# Stepwise mutation of an antibody Fv against an AsnC family regulator

The target was an AsnC family transcriptional regulator from Hyphomicrobiales.

Target sequence: MKCVFVQLRCVPGKTYEVADEIYKREIASELFSTSGDFDLLMKLYVDDGVDIGKYINDNILDIAGISRSLTTLTFKAF

Starting heavy chain (HC) and light chain (LC), each numbered sequentially: VH: QVQLLQSGAELVRPGASVTLSCKASGYDFTAYSFHWVKQTPVRGLDWIGAFYHVRDKAASNQKVKGRAILTADKSSSTAYMELRSLTSEDSAVYYCTRGGGGSGYAVWGTGTTVTVSS VL: DVLMTQTPLSLPVSLGGQASISCRSSQSLVSSSGYNYLEWYLQKPGQSPKLLIYKGSNRASGVPDRFSGSGSGTDFTLKISRVETEDLGVYYCFQSYYEPRTFGGGTKLEIK

Modelled complex:
């Protein structure tokens, strides 16, 4: 599995609704509200051989209320 | 080689408790939730509850009326369900299954048969 | 609780024929994002359930294209073309939108 972090900026007032759908879809292994340029930070795992960009588009970015995203791939856990 | 290995069959008396285990291997145990599903010939499949690592939180079906305690041991990668105050209606096959990954239960344990007999 | 009603309860088919199974929920399973929290499972005798369809219409990995799911909201259909002996068993629909999550009552697919 590959570990991926995704930061989400939400439409004002929609952060809890976005978080709720992330929970219902069971995508995130960890999910936090954050300060700064983004409203949510999630950690997730993607199975080997899966197109990560397509997975995120199909399972995360179609959630209503997301205005921006930033995906960070990881290579090594220390 | 993703696997969920369930504990062996249980024969218990009414009023007792049982703890079922489900050991995960081949993946990061905390990456996915785990769920418990009951099966009887009459009712088919019934969702019992889940433990969500993302919230460190359990949820259970009201049909079990708080008798099911769902926990996880991260150090052993093992999920547990304790079912208390057993009756004959609790006689069933109990599956653990892995939630998450964009919806759907793609990985299942082989089931644990619980027989409650007086 | 969301009631999931499957029809028929028993479905005899000829080998090579087509099967169609209906699942109706008492509450809408589609989110404001258009996501249908509806899945189909097959359980063969003596085996654990196996995921066939998720999101109402997406085939799980390794599931042949003769299985197709359709529908949205409250009404869903699983179709199986060119039925094979490996397809026999009990089919369950399942909703994951509301807690408690609930299964349909099952549909037994059997050869005439």
């Amino acid at each position: 599995m590959k570990c991926v972090f995704v930061q989400l900026r939400c439409v004002p007032g929609k952060t809890y609704e976005v978080a709720d759908e992330i929970y219902k879809r069971e995508i995130a292994s960890e999910l936090f509200s954050t300060s700064g340029d983004f409203d949510l930070l999630m950690k997730l795992y993607v199975d080997d051989g899966v197109d990560i960009g397509k997975y995120i588009n199909d399972n995360i970015l179609d959630i209503a209320g997301i205005s921006r995203s930033l995906t960070t791939l990881t290579f090594k856990a220390f | 080689q993703v696997q969920l290995l369930q504990s062996g069959a249980e024969l218990v008396r009414p009023g007792a408790s049982v703890t079922l285990s489900c050991k995960a291997s081949g993946y990061d145990f905390t990456a996915y939730s785990f769920h418990w599903v009951k099966q009887t010939p009459v009712r088919g499949l019934d969702w019992i509850g889940a433990f969500y690592h993302v919230r460190d939180k359990a949820a259970s079906n009201q049909k079990v009326k708080g008798r099911a305690i769902l926990t996880a041991d991260k150090s052993s990668s093992t999920a547990y369900m304790e079912l208390r105050s057993l009756t004959s209606e609790d006689s069933a096959v109990y599956y653990c299954t892995r939630g998450g990954g964009g919806s759907g239960y793609a990985v299942w344990g082989t089931g644990t048969t619980v027989t409650v007999s007086s | 609780d969301v009631l999931m009603t499957q029809t028929p309860l028993s479905l005899p088919v000829s080998l090579g024929g087509q099967a169609s199974i209906s699942c109706r929920s008492s509450q809408s399973l589609v989110s404001s994002s258009g996501y249908n929290y509806l899945e189909w499972y097959l359980q063969k005798p003596g085996q654990s359930p196996k995921l066939l369809i998720y999101k109402g219409s997406n085939r799980a990995s390794g599931v042949p294209d003769r299985f197709s799911g359709s529908g949205s909201g409250t009404d869903f259909t699983l179709k199986i073309s060119r039925v094979e002996t490996e397809d026999l068993g009990v089919y369950y629909c399942f909703q994951s939108y509301y807690e408690p999550r609930t299964f349909g009552g099952g549909t037994k697919l059997e050869i005439k």

All structures and binding effects were computed, and experiments might show otherwise.

## 1. HC Gly101 to Val and LC Ser33 to Ala

Mutating HC Gly101 to Val and LC Ser33 to Ala was predicted to be very harmful, so the starting design remained the reference. The glycine had formed a backbone hydrogen bond with target Glu26, while the serine bonded to target Glu21 and the Ala64 backbone. The mutant could not be placed reliably, and neither mutation could be blamed alone.

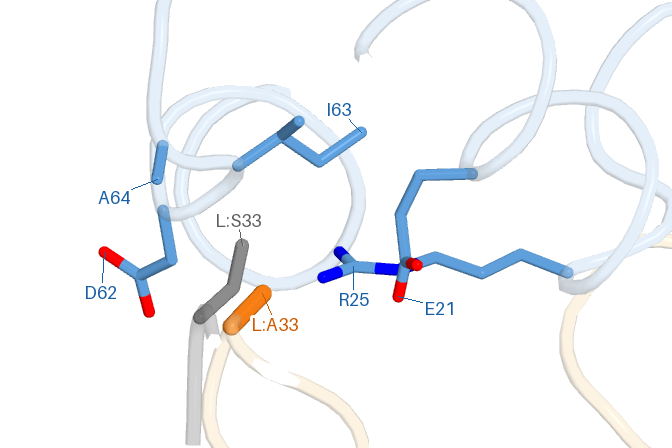
LC Ser33 (gray) to Ala (orange), with target Glu21, Ile63 and Ala64 in blue. Only one of the repeated predictions is pictured each time, with dashes for its possible hydrogen bonds; the text goes by what most predictions agree on, which may be fewer bonds.

## 2. HC Gly102 to Leu and LC Ser32 to Pro

HC Gly102 to Leu with LC Ser32 to Pro gave a large predicted loss. The glycine had only grazed the target around Arg25, as had the serine at target Ala64. No dependable complex emerged, possibly because the loops needed their flexibility.

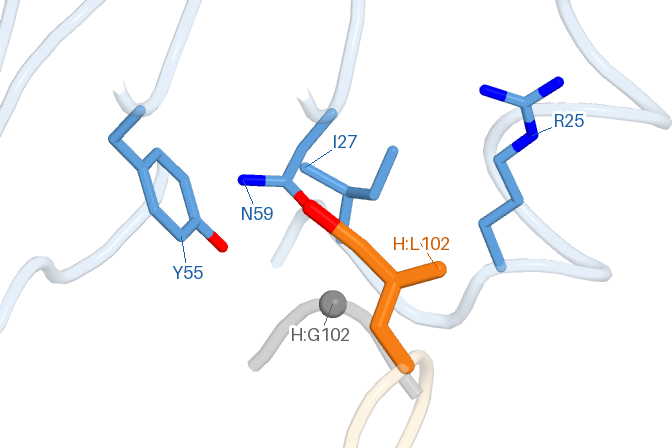
HC Gly102 to Leu near target Arg25, Ile27, Tyr55 and Asn59.

## 3. LC Tyr35 to Ile

LC Tyr35 to Ile was expected to hurt badly. The tyrosine had rested against target Arg25, whereas the mutant's placement was uncertain. An aromatic ring offers arginine a broad face that a branched side chain probably could not replace.

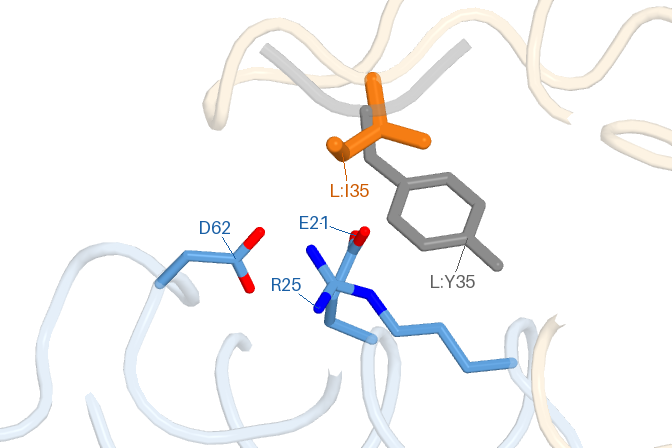
LC Tyr35 to Ile beside target Glu21, Arg25 and Asp62.

## 4. LC Tyr35 to Val

A large predicted loss also followed LC Tyr35 to Val. Valine scarcely reached target Arg25, and LC Ser33 lost its contacts with target Glu21 and Ile63. The ring may therefore have positioned its loop as well as covering the arginine.

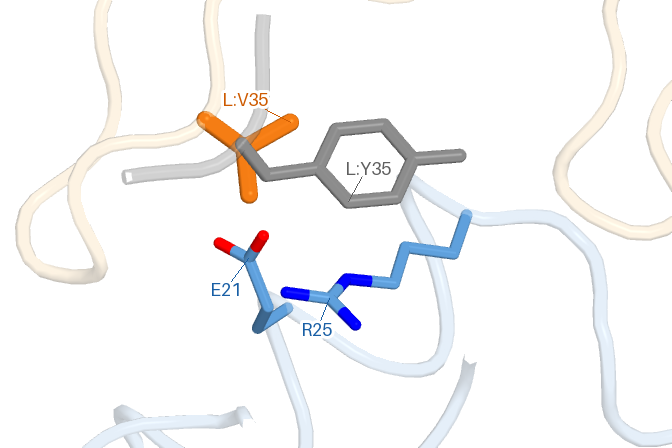
LC Tyr35 to Val with target Glu21 and Arg25.

## 5. HC Lys57 to Glu

HC Lys57 to Glu was predicted to be helpful, and this design became the reference. Neither residue made a lasting contact with the target, so the contacts did not explain the benefit of reversing the charge.

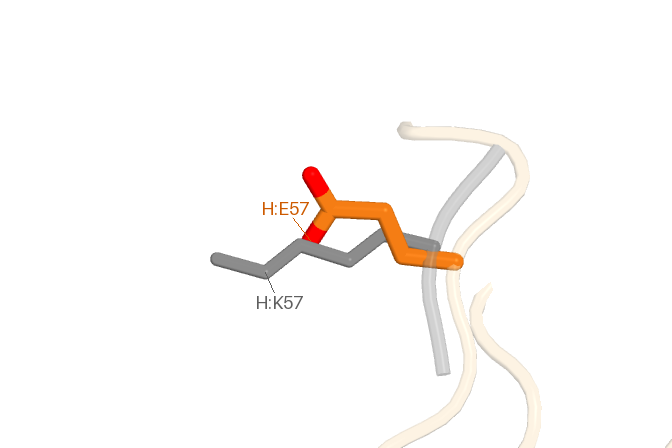
HC Lys57 to Glu, with no target residue near enough to draw.

## 6. HC Gly100 to Tyr and LC Lys55 to Leu

Together, HC Gly100 to Tyr and LC Lys55 to Leu were expected to hurt severely and were discarded. The glycine had brushed target Glu26, and the lysine had hydrogen-bonded to target Asn59. Crowding or the loss of that donor could have been responsible, but the modelled complex was too uncertain to tell.

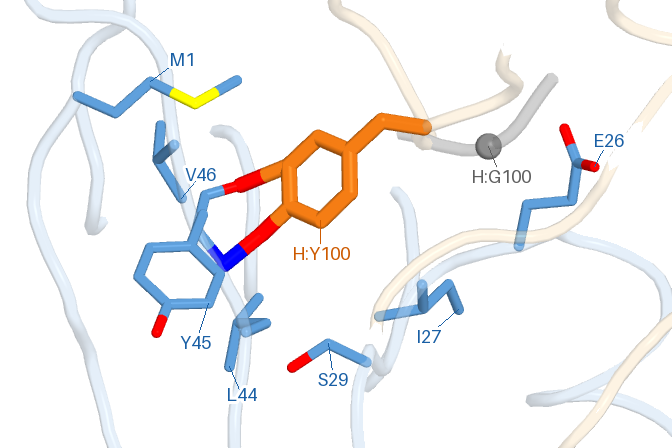
HC Gly100 to Tyr among target Met1, Glu26, Ile27 and Tyr45.

## 7. HC His35 to Leu

HC His35 to Leu brought a predicted gain and joined the reference. Histidine's hydrogen bond to target Glu26 gave way to a marginal contact, but HC Asp28, Ala31 and Val54 gained packing against target Tyr45, Met1 and Ala28, respectively. A better fit nearby may have outweighed the lost bond.

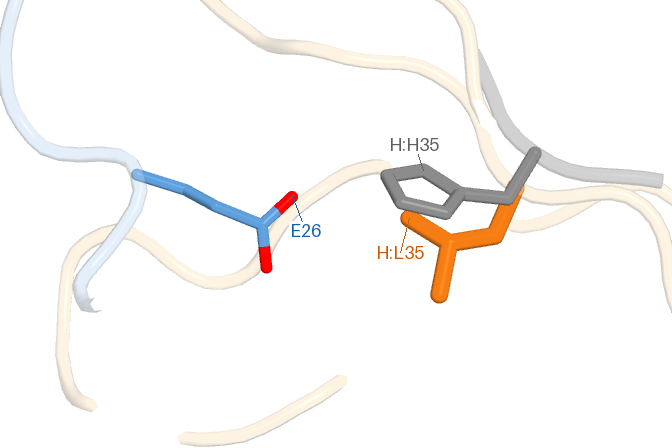
HC His35 to Leu beside target Glu26.

## 8. HC Tyr105 to Leu

Changing HC Tyr105 to Leu was predicted to be harmful, and the tyrosine stayed. It had both packed against and hydrogen-bonded to target Glu26, whereas the shorter, nonpolar leucine held no stable contact. LC Tyr37 also lost its hydrogen bond to target Arg25.

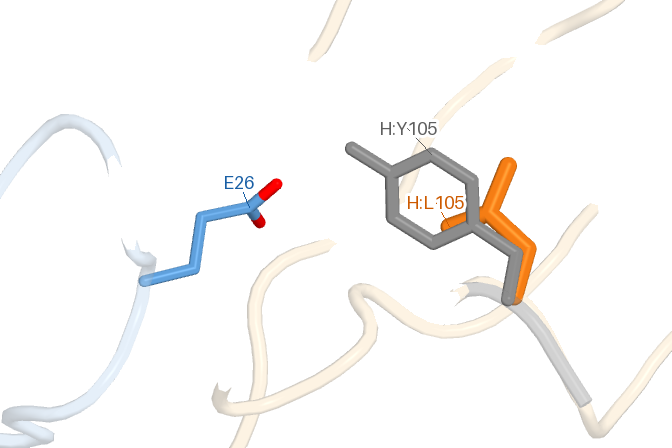
HC Tyr105 to Leu with target Glu26.

## 9. HC Asp28 to Ile and HC Tyr32 to Lys

HC Asp28 to Ile and HC Tyr32 to Lys were expected to help, and both entered the reference. Isoleucine kept the packing against target Tyr45 and added Met1, plausibly suiting these largely nonpolar neighbours. Lysine retained contact with target Met1 but exchanged a hydrogen bond to target Asp47 for one to the Tyr45 backbone. This step did not separate their contributions.

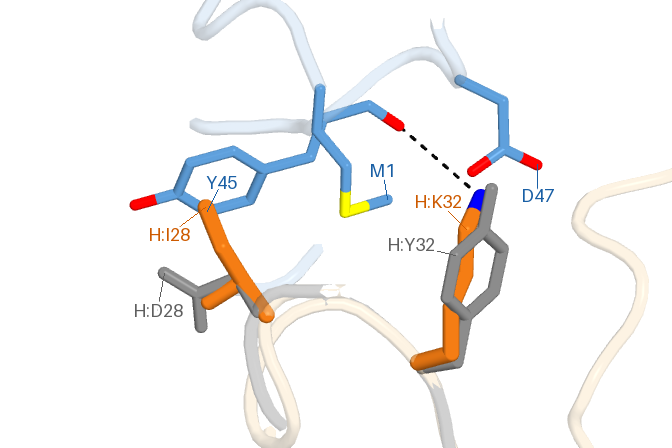
HC Asp28 to Ile and HC Tyr32 to Lys near target Met1, Tyr45 and Asp47.

## 10. HC Gly102 to Leu

Alone, HC Gly102 to Leu gave a predicted loss and was dropped. Packing against target Arg25 replaced a backbone hydrogen bond to it, while HC Tyr27, Lys32 and Arg98 lost interactions with target Met1, Tyr45 and Asp47, respectively. The added bulk may have shifted the heavy chain.

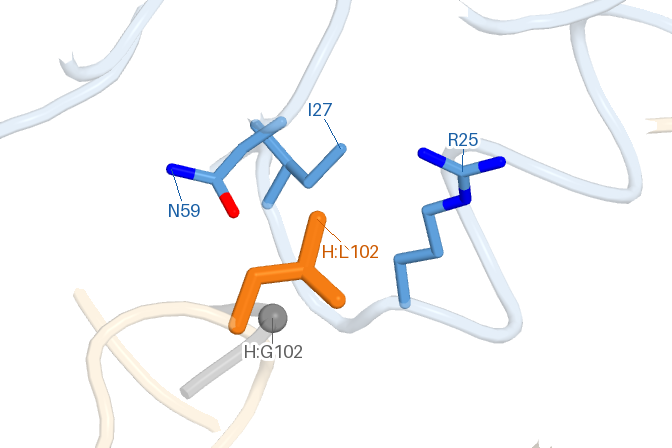
HC Gly102 to Leu beside target Arg25, Ile27 and Asn59.

## 11. LC Ser32 to Arg and LC Tyr35 to Ile

Combining LC Ser32 to Arg with LC Tyr35 to Ile was predicted to be very harmful, leaving the reference unchanged. Arginine turned a peripheral position into a salt bridge with target Glu17. However, isoleucine met target Asp62 instead of Arg25, and LC Tyr37 lost its packing against target Lys24. The new ion pair apparently could not compensate for the missing ring.

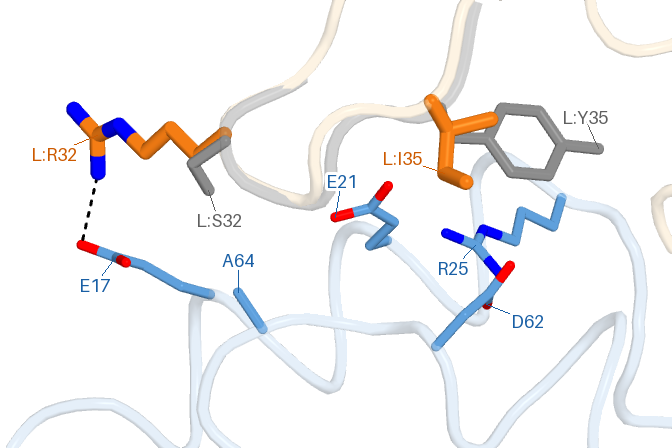
LC Ser32 to Arg and LC Tyr35 to Ile near target Glu17, Arg25 and Asp62.

## 12. LC Ser33 to Tyr

LC Ser33 to Tyr was expected to hurt and was not kept. Tyrosine packed more widely and bonded to target Glu17, but gave up serine's hydrogen bonds to target Glu21 and the Ala64 backbone. HC Tyr105 also lost packing against target Glu26, and LC Tyr37 its bond to target Arg25. A compact hydroxyl group probably fitted better.

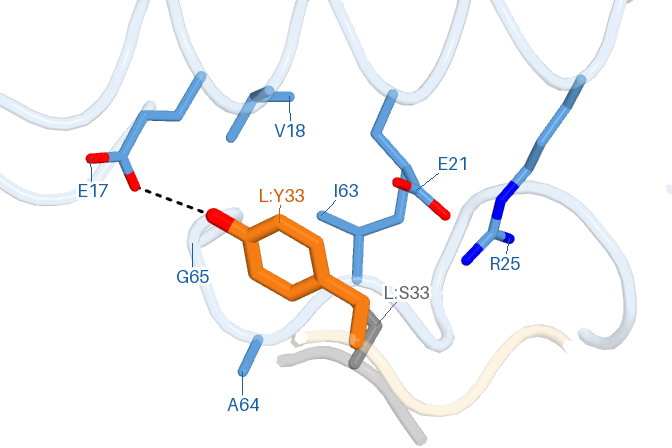
LC Ser33 to Tyr among target Glu17, Glu21, Ile63 and Ala64.

## 13. LC Ser33 to Tyr and LC Tyr97 to Asp

With LC Ser33 to Tyr and LC Tyr97 to Asp, the predicted loss was large, and the reference stood. Aspartate kept the backbone bond to target Lys24 but traded packing for a salt bridge. LC positions 31 and 33 both stopped bonding to target Glu21. The steeper loss than in step 12 suggested that aromatic packing suited this lysine better than charge pairing.

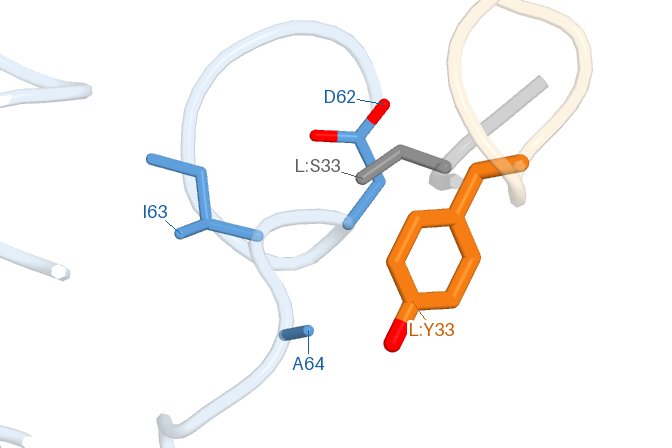
LC Ser33 to Tyr near target Asp62, Ile63 and Ala64, with the old binder superimposed on the new pose.

## 14. LC Ser31 to Asp and LC Ser33 to Tyr

LC Ser31 to Asp with LC Ser33 to Tyr was expected to hurt greatly and was rejected. Both serines' hydrogen bonds to target Glu21 disappeared. Aspartate formed a salt bridge with target Arg25, as did HC Arg55 with target Asp20, but the new carboxylate lay close to target Glu21 and probably repelled it.

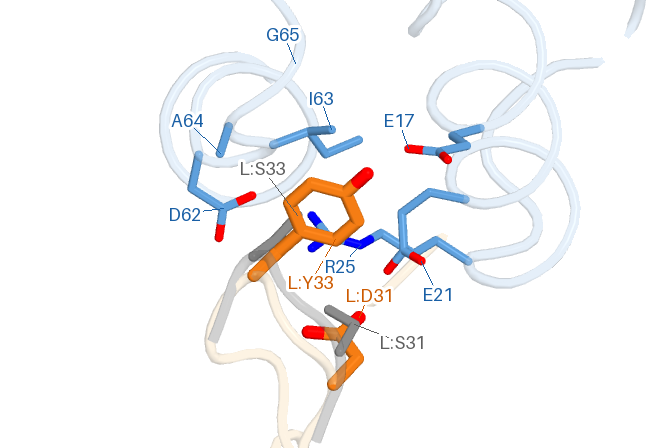
LC Ser31 to Asp and LC Ser33 to Tyr beside target Glu21, Arg25, Ile63 and Ala64.

## 15. HC Gly102 to Leu and LC Ser33 to Tyr

Pairing HC Gly102 to Leu with LC Ser33 to Tyr produced a large predicted loss, and neither was retained. Both replaced hydrogen bonds with packing, leucine against target Arg25 and tyrosine against target Glu21 and Asp62. HC Gly101 and LC Ser31 also lost their bonds to target Tyr55 and Glu21, suggesting that the bulk disturbed both loops.

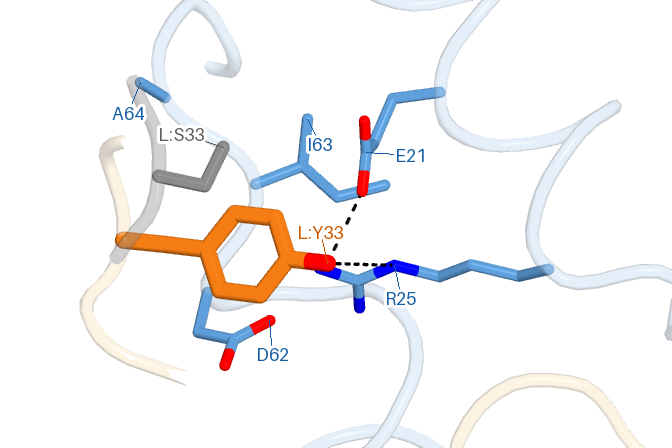
LC Ser33 to Tyr with target Glu21, Arg25 and Asp62.

## The final design and the target's preferences

The best design, from step 9, carried HC Asp28 to Ile, Tyr32 to Lys, His35 to Leu and Lys57 to Glu. It showed a large predicted gain over the start, with a confidently modelled interface.

Final sequence: VH: QVQLLQSGAELVRPGASVTLSCKASGYIFTAKSFLWVKQTPVRGLDWIGAFYHVRDEAASNQKVKGRAILTADKSSSTAYMELRSLTSEDSAVYYCTRGGGGSGYAVWGTGTTVTVSS VL: DVLMTQTPLSLPVSLGGQASISCRSSQSLVSSSGYNYLEWYLQKPGQSPKLLIYKGSNRASGVPDRFSGSGSGTDFTLKISRVETEDLGVYYCFQSYYEPRTFGGGTKLEIK

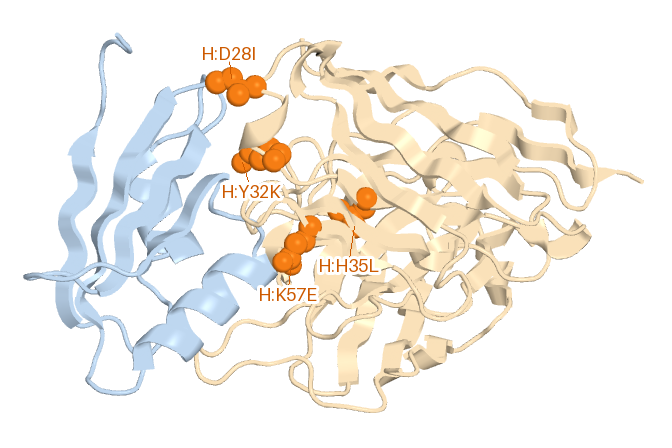
The final complex, with the target pale blue, the binder pale orange and the mutated side chains as orange spheres.

The predictions favored a binder that surrounded target Glu21, Lys24, Arg25 and Glu26 with hydrogen bonds and aromatic rings. Small hydroxyl side chains at LC 31 and 33 served target Glu21, while tyrosines at LC 35, 37 and 97 covered the two basic residues. HC Ser33, Tyr52 and Tyr105 and LC Arg101 held target Glu26, although the bond from HC His35 was dispensable. Around target Met1 and Tyr45, nonpolar HC Ile28 and the long donor HC Lys32 were favored as a pair.

The predictions disfavored bulk at HC 102 or LC 33 and aliphatic replacements for LC Tyr35 or HC Tyr105. Enlarging HC Gly100 or Gly101 also fared poorly, though each was tested only alongside another mutation. New salt bridges did not rescue designs that gave up the existing packing and hydrogen bonds.